# An antibody interface on Cmr5

The surface this antibody Fv covers is a patch of helices and connecting loops, with charged, polar and hydrophobic side chains side by side. It belongs to Cmr5, a CRISPR type III-B/RAMP module-associated protein from Thermoproteaceae. All structures and binding outcomes here are predicted, and none has been measured.

Target: MKEVATAIECTKAIEELIDNPDIRKKYAQRARSLHTHIFSLGAAHVVSITAARSSRNAVETGLQLDDCRQVVERIKATSLGPEEKSYALYGAVLLYALRKLGYLQSTTLADALLELIGAASDTMAYRQADWLKRLAEAYFK

Starting Fv: VH: QVQLVQSGAEVKKPGASVKVSCKASGYTDDNYVINWVRQAPGQGLEWIGWISMLNGFTKYNEKFKGRVTMTRDTSISTAYMELSRLRSDDTAVYYCATNKFFTPYAFSYWGQGTLVTVSS VL: DIQMTQSPSSLSASVGDRVTITCKASQNIYYSLAWFQQKPGKAPKALIYSASKLFSGVPSRFSGSGSGTDFTLTISSLQPEDFATYYCQQYISDPYTFGQGTKLEIK

Modelled complex:
């Protein structure tokens, strides 16, 4: 229930705030490919990839803001290119969801990566990422 | 309705340790965090750290690193904060506080406080 | 560490007055700001989260505004039970930090 509700919140925020359909399509591509990578590499690796291919500050907004519209608005406002924004959106949205669901409490990227590794939270990250993938595919074909 | 109930007041000498407990009720799972905050007499609030009830991960304010240890016992929904090598300026009311995990990460619920007095 | 500075440190006001208390963060905390009320011998009580959203059961005379670094708590018509100490707190990142407090006293 809460996993689906959080995924809907964020998917709707992207639909409503990200006008560029190329960014929305790239976000769906990230949600498909990085979902598989959570299984093979773990959530911490996937989150670090999203930061490396965008920016630490953009991804960290998922750890810092109280609702997903604020996360998406912050990333929309960056000077990142479309591909970079798609990585930032995915990384920040995944972190936001894990934090809102109580599986992650850290407020910085470095601490969040350590918490994800130490807590063995990959199963919950994988389940949440599956909802993000399903909704992205339905919304942003 | 979440409630936090803390252990009773303590009087300690300098150099001793104190361990304060915080029992939570009203949660249906361990998906929550217990923060510890203190307030010296006539002074403001100071965050000490948090512990996740789900996974036991902790984060401490650097000011207390090396003197504070937080633990939990999920079977009785209880968090503990232990402060060692006590000094007179550790005299304070110690609070535990928590958030609903689906609401903002402000401190929504507070324990009643535990007075710790450190005197020679 | 993010420092939170409240103004004023103390304030005298009469029942019915409109009062404002300000809180300034040393760096951008977006909307991640809470306000607390504390009466002597009691735990703090949460009033406001996300800079402007009231916790359940908080009277509507309390309001919050601001974003970024500058925030305001307003009590539109002061009541006798509102004489207390008020704290702001950032929760964007650890260490979570509080303002030094504003003591609101009866004039």
């Amino acid at each position: 229930m809460k996993e689906v509700a959080t995924a809907i919140e964020c998917t709707k925020a992207i639909e409503e705030l990200i006008d560029n359909p190329d960014i929305r399509k790239k976000y769906a591509q990230r949600a498909r490919s990085l979902h598989t990578h959570i299984f093979s590499l773990g959530a911490a690796h996937v989150v670090s990839i999203t930061a490396a291919r965008s920016s630490r500050n953009a991804v960290e907004t998922g750890l810092q803001l109280d609702d997903c519209r604020q996360v998406v608005e912050r990333i929309k406002a960056t000077s990142l290119g479309p591909e970079e924004k798609s990585y930032a959106l995915y990384g920040a949205v995944l972190l936001y969801a894990l934090r809102k669901l109580g599986y992650l409490q850290s407020t910085t990227l470095a601490d969040a990566l350590l918490e994800l590794i130490g807590a063995a939270s990959d199963t919950m990250a994988y389940r949440q990422a599956d909802w993000l993938k399903r909704l992205a595919e339905a919304y942003f074909k | 309705q979440v409630q936090l109930v803390q252990s009773g007041a303590e009087v300690k000498k300098p150099g001793a340790s104190v361990k304060v407990s915080c029992k939570a009720s009203g949660y249906t799972d361990d998906n929550y965090v217990i923060n510890w905050v203190r307030q010296a007499p006539g002074q403001g609030l100071e965050w000490i750290g948090w512990i996740s009830m789900l996974n036991g991960f902790t984060k401490y304010n650097e000011k207390f690193k090396g003197r504070v240890t937080m633990t939990r016992d999920t079977s009785i929904s209880t968090a503990y904060m232990e402060l060692s090598r006590l000094r007179s300026d550790d005299t304070a009311v110690y609070y535990c506080a928590t958030n609903k995990f689906f609401t903002p990460y402000a401190f929504s619920y507070w324990g009643q406080g535990t007075l710790v007095t450190v005197s020679s | 560490d993010i420092q939170m500075t409240q103004s004023p440190s103390s304030l005298s006001a009469s029942v019915g007055d409109r009062v404002t208390i300000t809180c300034k963060a040393s760096q951008n905390i977006y909307y991640s700001l809470a306000w607390f009320q504390q009466k002597p011998g009691k735990a703090p009580k949460a009033l406001i989260y996300s800079a402007s959203k009231l916790f359940s059961g908080v009277p509507s005379r309390f309001s919050g505004s601001g974003s970024g670094t500058d925030f305001t708590l307003t009590i539109s018509s002061l009541q006798p039970e509102d004489f207390a100490t008020y704290y702001c707190q950032q929760y964007i990142s650890d260490p979570y930090t509080f303002g030094q407090g504003t003591k609101l006293e009866i004039k």

The prefixes H: and L: mark the binder's heavy and light chains, and target residues have no prefix. Numbering is sequential along each chain.

## The light-chain loops and CDR-H3

The first mutant combines L:S32W and L:Y91N. The starting design has no reliable placement on Cmr5, so the old residues have no assignable contacts. The mutant is a poorer predicted binder. It also remains unplaced, leaving the decline unexplained.

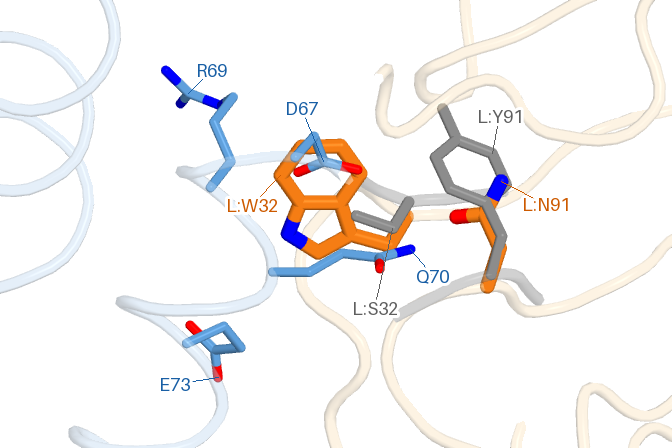
L:S32W and L:Y91N near Asp67, Arg69 and Gln70, with the old binder overlaid, old side chains gray, new ones orange and target residues blue. Each close-up shows one of several predicted models, with close polar atoms joined by dashes; some don't hold up in repeat predictions, and the text doesn't count them.

H:F102G and H:Y105R replace two aromatics in CDR-H3 of the same unplaced start. This far better predicted binder becomes the current lead. H:Arg105 hydrogen-bonds to the backbones of Leu63, Gln105 and Ser106 and lies against Gln105 and the like-charged Arg99, while H:Gly102 makes no lasting contact. Arginine's several donors plausibly anchor the loop, though removing the phenylalanine may also matter.

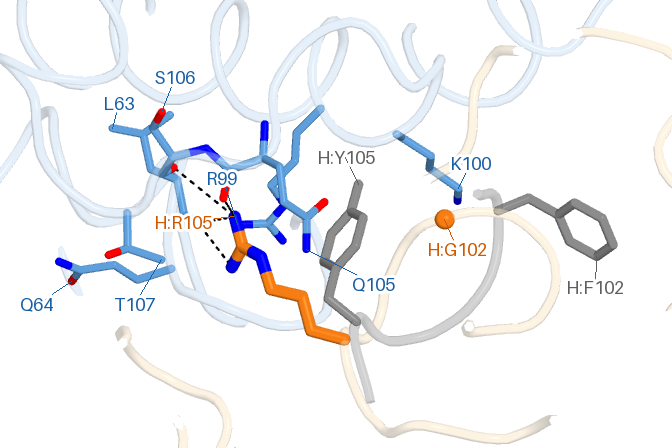
H:Y105R and H:F102G with Leu63, Arg99, Gln105 and Ser106.

## The rim and the loops around Asp66 and Thr107

Next come H:F57K, H:T103Q and L:Y96Q. H:Phe57 rests on Leu114 and Glu115, H:Thr103 meets Arg99, and L:Tyr96 grazes Gln105 and Thr107. The result is a poorer predicted binder. The lysine only brushes the helix, neither glutamine finds a partner, and H:Asn31 loses its bond to Leu101. Lost packing probably contributes.

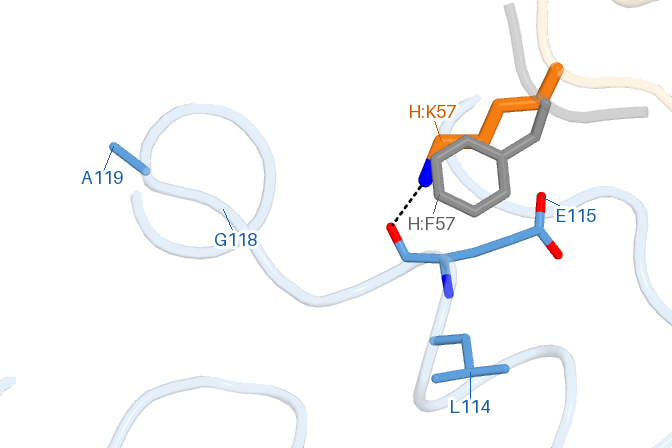
H:F57K beside Leu114 and Glu115.

L:Tyr30 lies on Leu65 and bonds to Arg74, L:Ser50 bonds to Asp66, and L:Ile92 contacts Gln64. Changing them through L:Y30M, L:S50R and L:I92E gives a far poorer predicted binder. No dependable pose survives, and the blame cannot be divided.

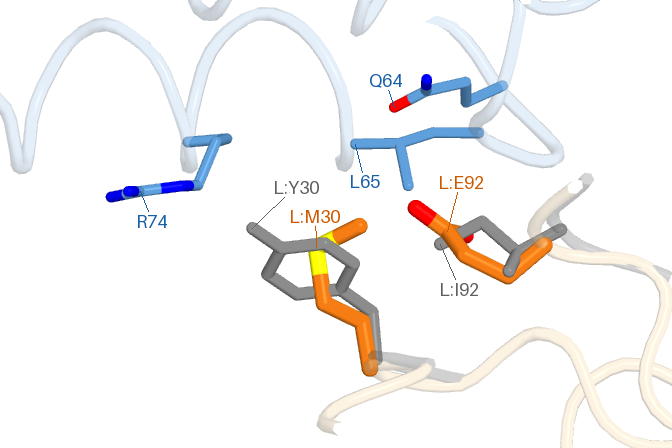
L:Y30M and L:I92E in an overlay with Gln64, Leu65 and Arg74.

L:K53R and L:D94Y alter a salt bridge to Asp67 and a hydrogen bond to Thr107, respectively. The mutant is a much poorer predicted binder. Arginine preserves the bridge, but tyrosine merely skims the Thr107 loop, making L:D94Y the likelier cause.

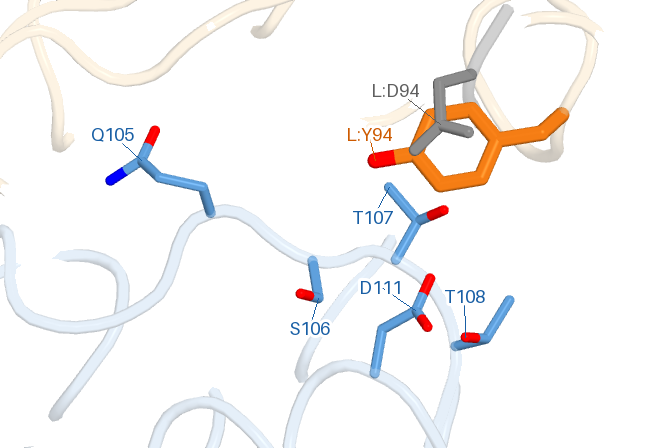
L:D94Y with Gln105, Ser106, Thr107 and Asp111.

H:N31I, H:W50D and L:S50N replace residues that bond to the Leu101 backbone, cover Gln105 and bond to Asp66, in that order. A far poorer predicted binder results, with no settled placement. Losing a polar side chain or a broad aromatic face could explain it, as could disturbing Asp66.

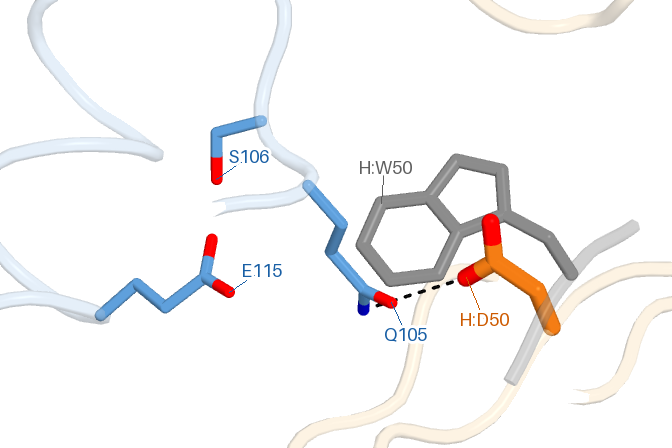
H:W50D near Gln105, Ser106 and Glu115.

L:Y91R and L:D94H change the residues that hydrogen-bond to Asp66 and Thr107 from CDR-L3. This is a much poorer predicted binder, and its position on Cmr5 becomes uncertain. Offering Asp66 an opposite charge apparently does not make up for replacing those two partners.

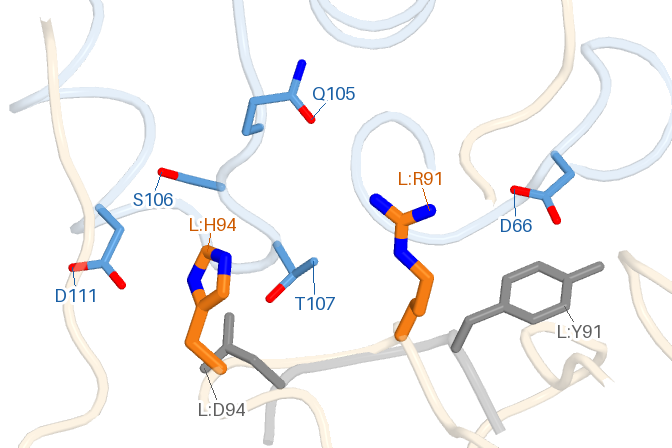
L:D94H and L:Y91R with Asp66, Thr107 and Asp111.

L:S32N and L:S50W enlarge two serines, the first lightly touching Gln64 and Asp66, the second bonded to Asp66. The pair makes a far poorer predicted binder that cannot be placed reliably. Crowding around the aspartate is one possible reason.

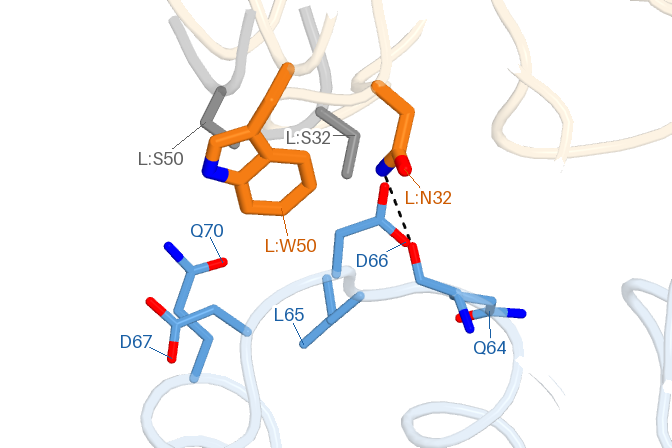
L:S50W and L:S32N around Gln64, Asp66 and Asp67.

## The stretch from Arg99 to Thr107

H:N31Q, H:G102V and H:T103Y arrive together. H:Asn31 bonds to the Leu101 backbone and meets Gly102, H:Gly102 has no partner, and H:Thr103 leans on Arg99. The mutant is a better predicted binder and takes over as the current lead. H:Gln31 keeps the backbone bond and adds packing and a hydrogen bond with Tyr103, while the other two only graze Lys100. Elsewhere, L:Ser32 gains a bond to Asp66. Glutamine's longer reach may help, but its share is not isolated.

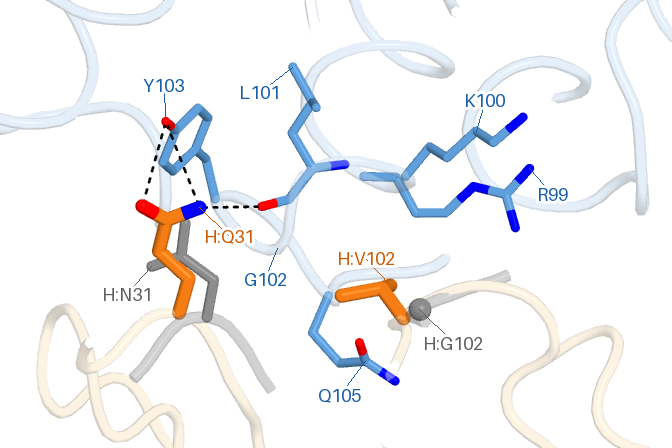
H:N31Q and H:G102V with Lys100, Leu101, Gly102 and Tyr103.

H:V33A trims a residue resting on Gln105, and L:D94E lengthens one that bonds to Thr107 near the like-charged Asp111. The outcome is a better predicted binder, and both mutations are carried forward. H:Ala33 still meets Gln105, and L:Glu94 both bonds to and packs against Thr107, no longer close to Asp111. H:Trp50 gains contact with Ser106, although H:Arg105 loses its Gln105 bond. Eased repulsion and a closer fit are plausible reasons.

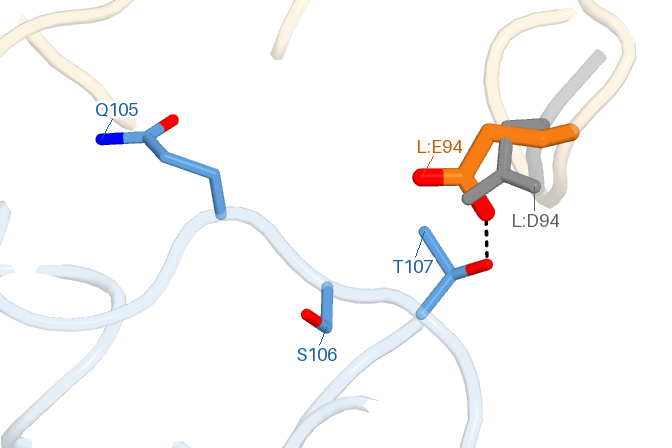
L:D94E beside Gln105, Ser106 and Thr107.

## CDR-H3 and CDR-L1

H:Y103E, H:R105Q and L:Y30D make the binder more acidic. In the current lead H:Tyr103 has no steady partner, H:Arg105 engages Leu63 and Arg99, and L:Tyr30 holds Leu65 and Arg74. The mutant is a poorer predicted binder. L:Asp30 keeps Leu65 and forms a salt bridge with Arg74, but neither new heavy-chain residue engages the target, which points to the missing arginine.

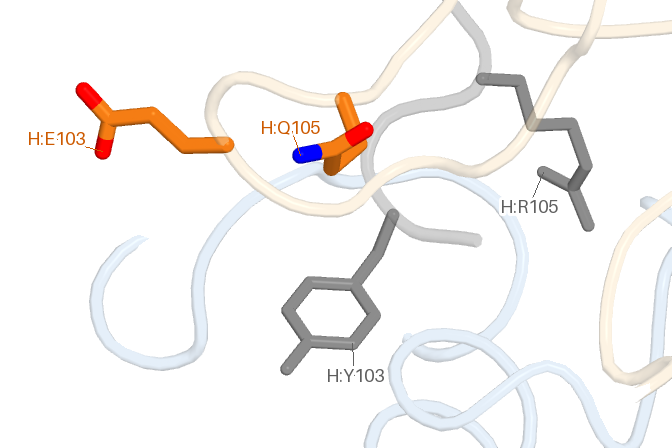
H:R105Q and H:Y103E with the old binder overlaid and no target residue within drawing range.

H:Y103Q changes that free tyrosine, while L:Y31R changes one lying on Gln70. As a predicted binder the mutant is about equal, and the current lead stays. H:Gln103 bonds to Asp66 and L:Arg31 retains Gln70, but H:Arg105 slips off Arg99. The gain and loss may cancel.

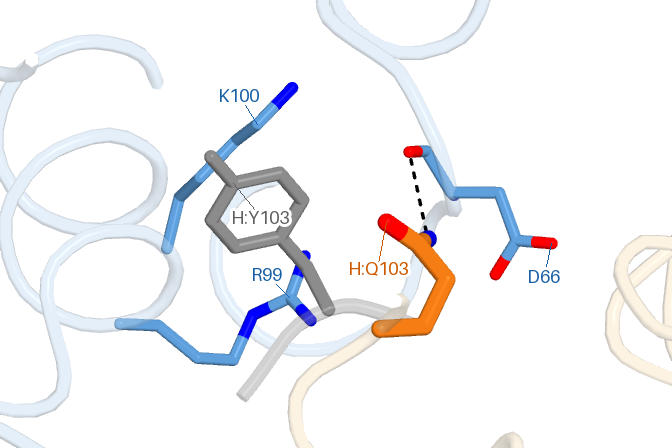
H:Y103Q with Asp66, Arg99 and Lys100.

H:Y103W, H:R105L and L:Y31F revisit the free tyrosine, the Leu63 bond and the Gln70 contact. They yield a poorer predicted binder. Tryptophan spreads over Tyr96, Arg99 and Lys100, leucine meets Arg99, and phenylalanine keeps Gln70. The extra packing seems not to replace arginine's hydrogen bond.

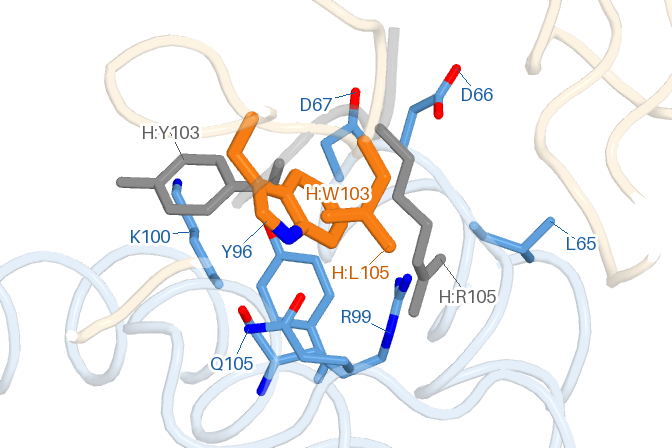
H:R105L and H:Y103W with Asp66, Tyr96, Arg99 and Lys100.

## Asp66 and the heavy-chain edge

H:V102I, L:S32R and L:Y91V affect a faint contact with Lys100 and two hydrogen bonds to Asp66. This mutant is a far poorer predicted binder. H:Ile102 still grazes Lys100. L:Arg32 forms a salt bridge with Asp66 and bonds to the Gln64 backbone but approaches Arg99, and L:Val91 makes no lasting contact. Both repulsion and the lost tyrosine may count.

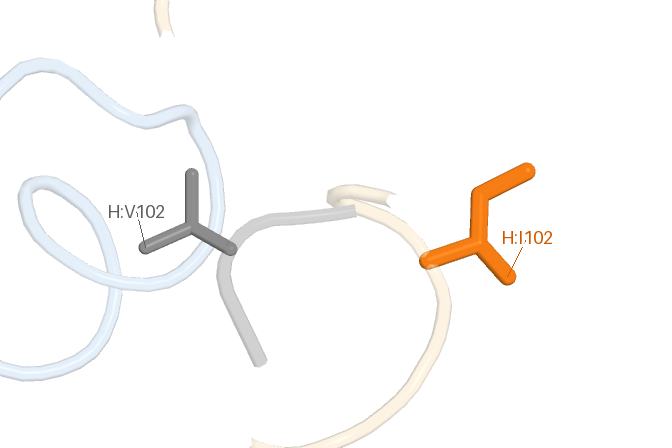
H:V102I with the old binder overlaid and no target residue near enough to show.

With H:Y32W and L:S50M, the residues replaced are one that brushes Gly102 and Gln105 and one bonded to Asp66. The result is a much poorer predicted binder. Tryptophan touches just as lightly, while methionine lies against Asp66 without a hydrogen bond, probably a bad exchange for a carboxylate.

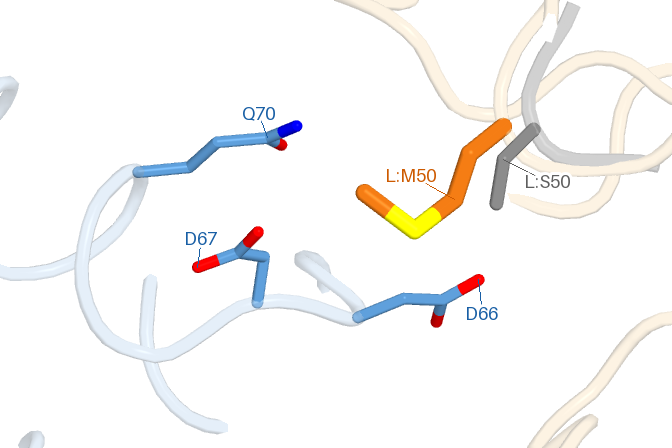
L:S50M beside Asp66, Asp67 and Gln70.

H:F57Y adds a hydroxyl to the ring on Leu114 and Glu115, and L:S50R replaces the serine bonded to Asp66. Together they give a poorer predicted binder. The ring keeps its packing, L:Arg50 rests on Asp66 and pairs with Asp67, and H:Arg105 pairs with Asp66. These new salt bridges may not repay the serine's bond, though the added hydroxyl could also cost something.

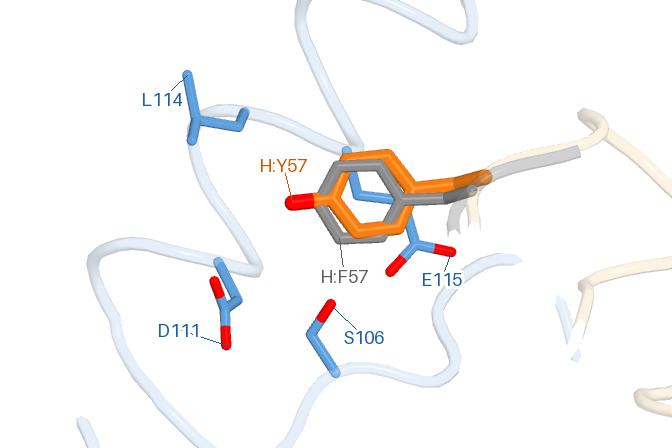
H:F57Y with Asp111, Leu114 and Glu115.

H:F57L and L:Y91K remove the rings that meet the Leu114 helix and Asp66. The mutant proves a far poorer predicted binder. Leucine keeps the helix contacts, but lysine engages nothing, L:Ser32 releases Asp66, and H:Asn55 leaves Ala119. Disruption around Asp66 is the likelier explanation.

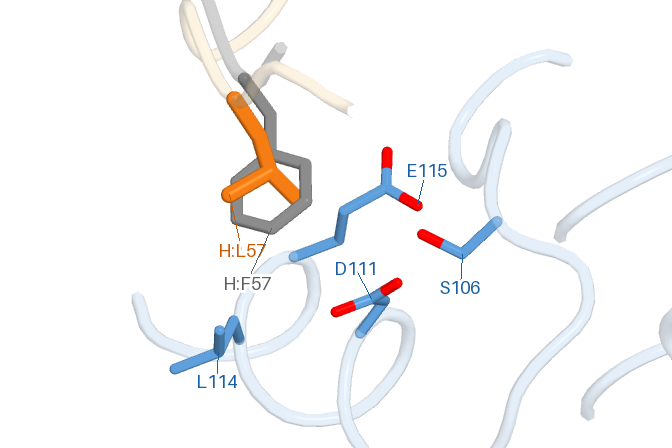
H:F57L with Ser106, Asp111, Leu114 and Glu115.

## The whole interface

The best design is the current lead, a far better predicted binder than the start, with a confidently modelled interface. It carries H:N31Q, H:V33A, H:F102V (by way of glycine), H:T103Y, H:Y105R and L:D94E.

Final Fv: VH: QVQLVQSGAEVKKPGASVKVSCKASGYTDDQYAINWVRQAPGQGLEWIGWISMLNGFTKYNEKFKGRVTMTRDTSISTAYMELSRLRSDDTAVYYCATNKFVYPRAFSYWGQGTLVTVSS VL: DIQMTQSPSSLSASVGDRVTITCKASQNIYYSLAWFQQKPGKAPKALIYSASKLFSGVPSRFSGSGSGTDFTLTISSLQPEDFATYYCQQYISEPYTFGQGTKLEIK

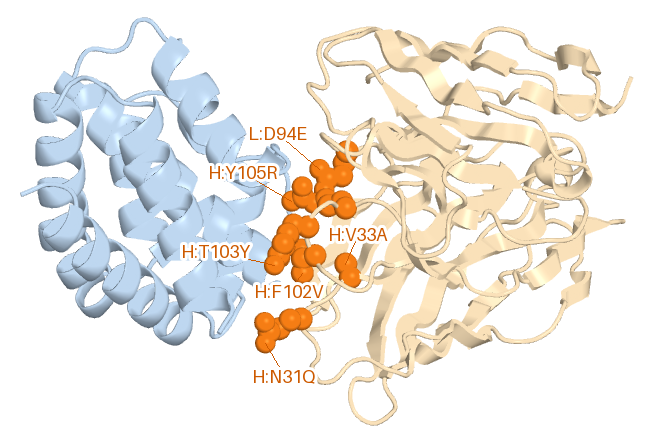
The final complex, with Cmr5 pale blue, the binder pale orange and side chains that differ from the start as orange spheres.

Because mutations always come in groups, the role of each position is inferred. The predictions favor hydroxyl donors around Asp66, supplied by L:Ser32, L:Ser50 and L:Tyr91. They also favor long polar side chains that reach the target's backbone or hydroxyls: H:Arg105 to Leu63, H:Gln31 to Leu101 and L:Glu94 to Thr107. Aromatics provide packing, with H:Trp50 on Gln105 and Ser106, H:Phe57 on Leu114 and Glu115, and L:Tyr30 on Leu65 and Arg74. H:Asn55 bonds to Glu115 and H:Lys59 pairs with Asp111, though neither is tested.

H:Tyr103 and L:Tyr31 appear more open to change. The predictions disfavor enlarging the serines beside Asp66, putting a ring in place of L:Glu94, and trading the hydrogen bonds of H:Arg105 or the Asp66 partners for hydrophobic bulk or new salt bridges.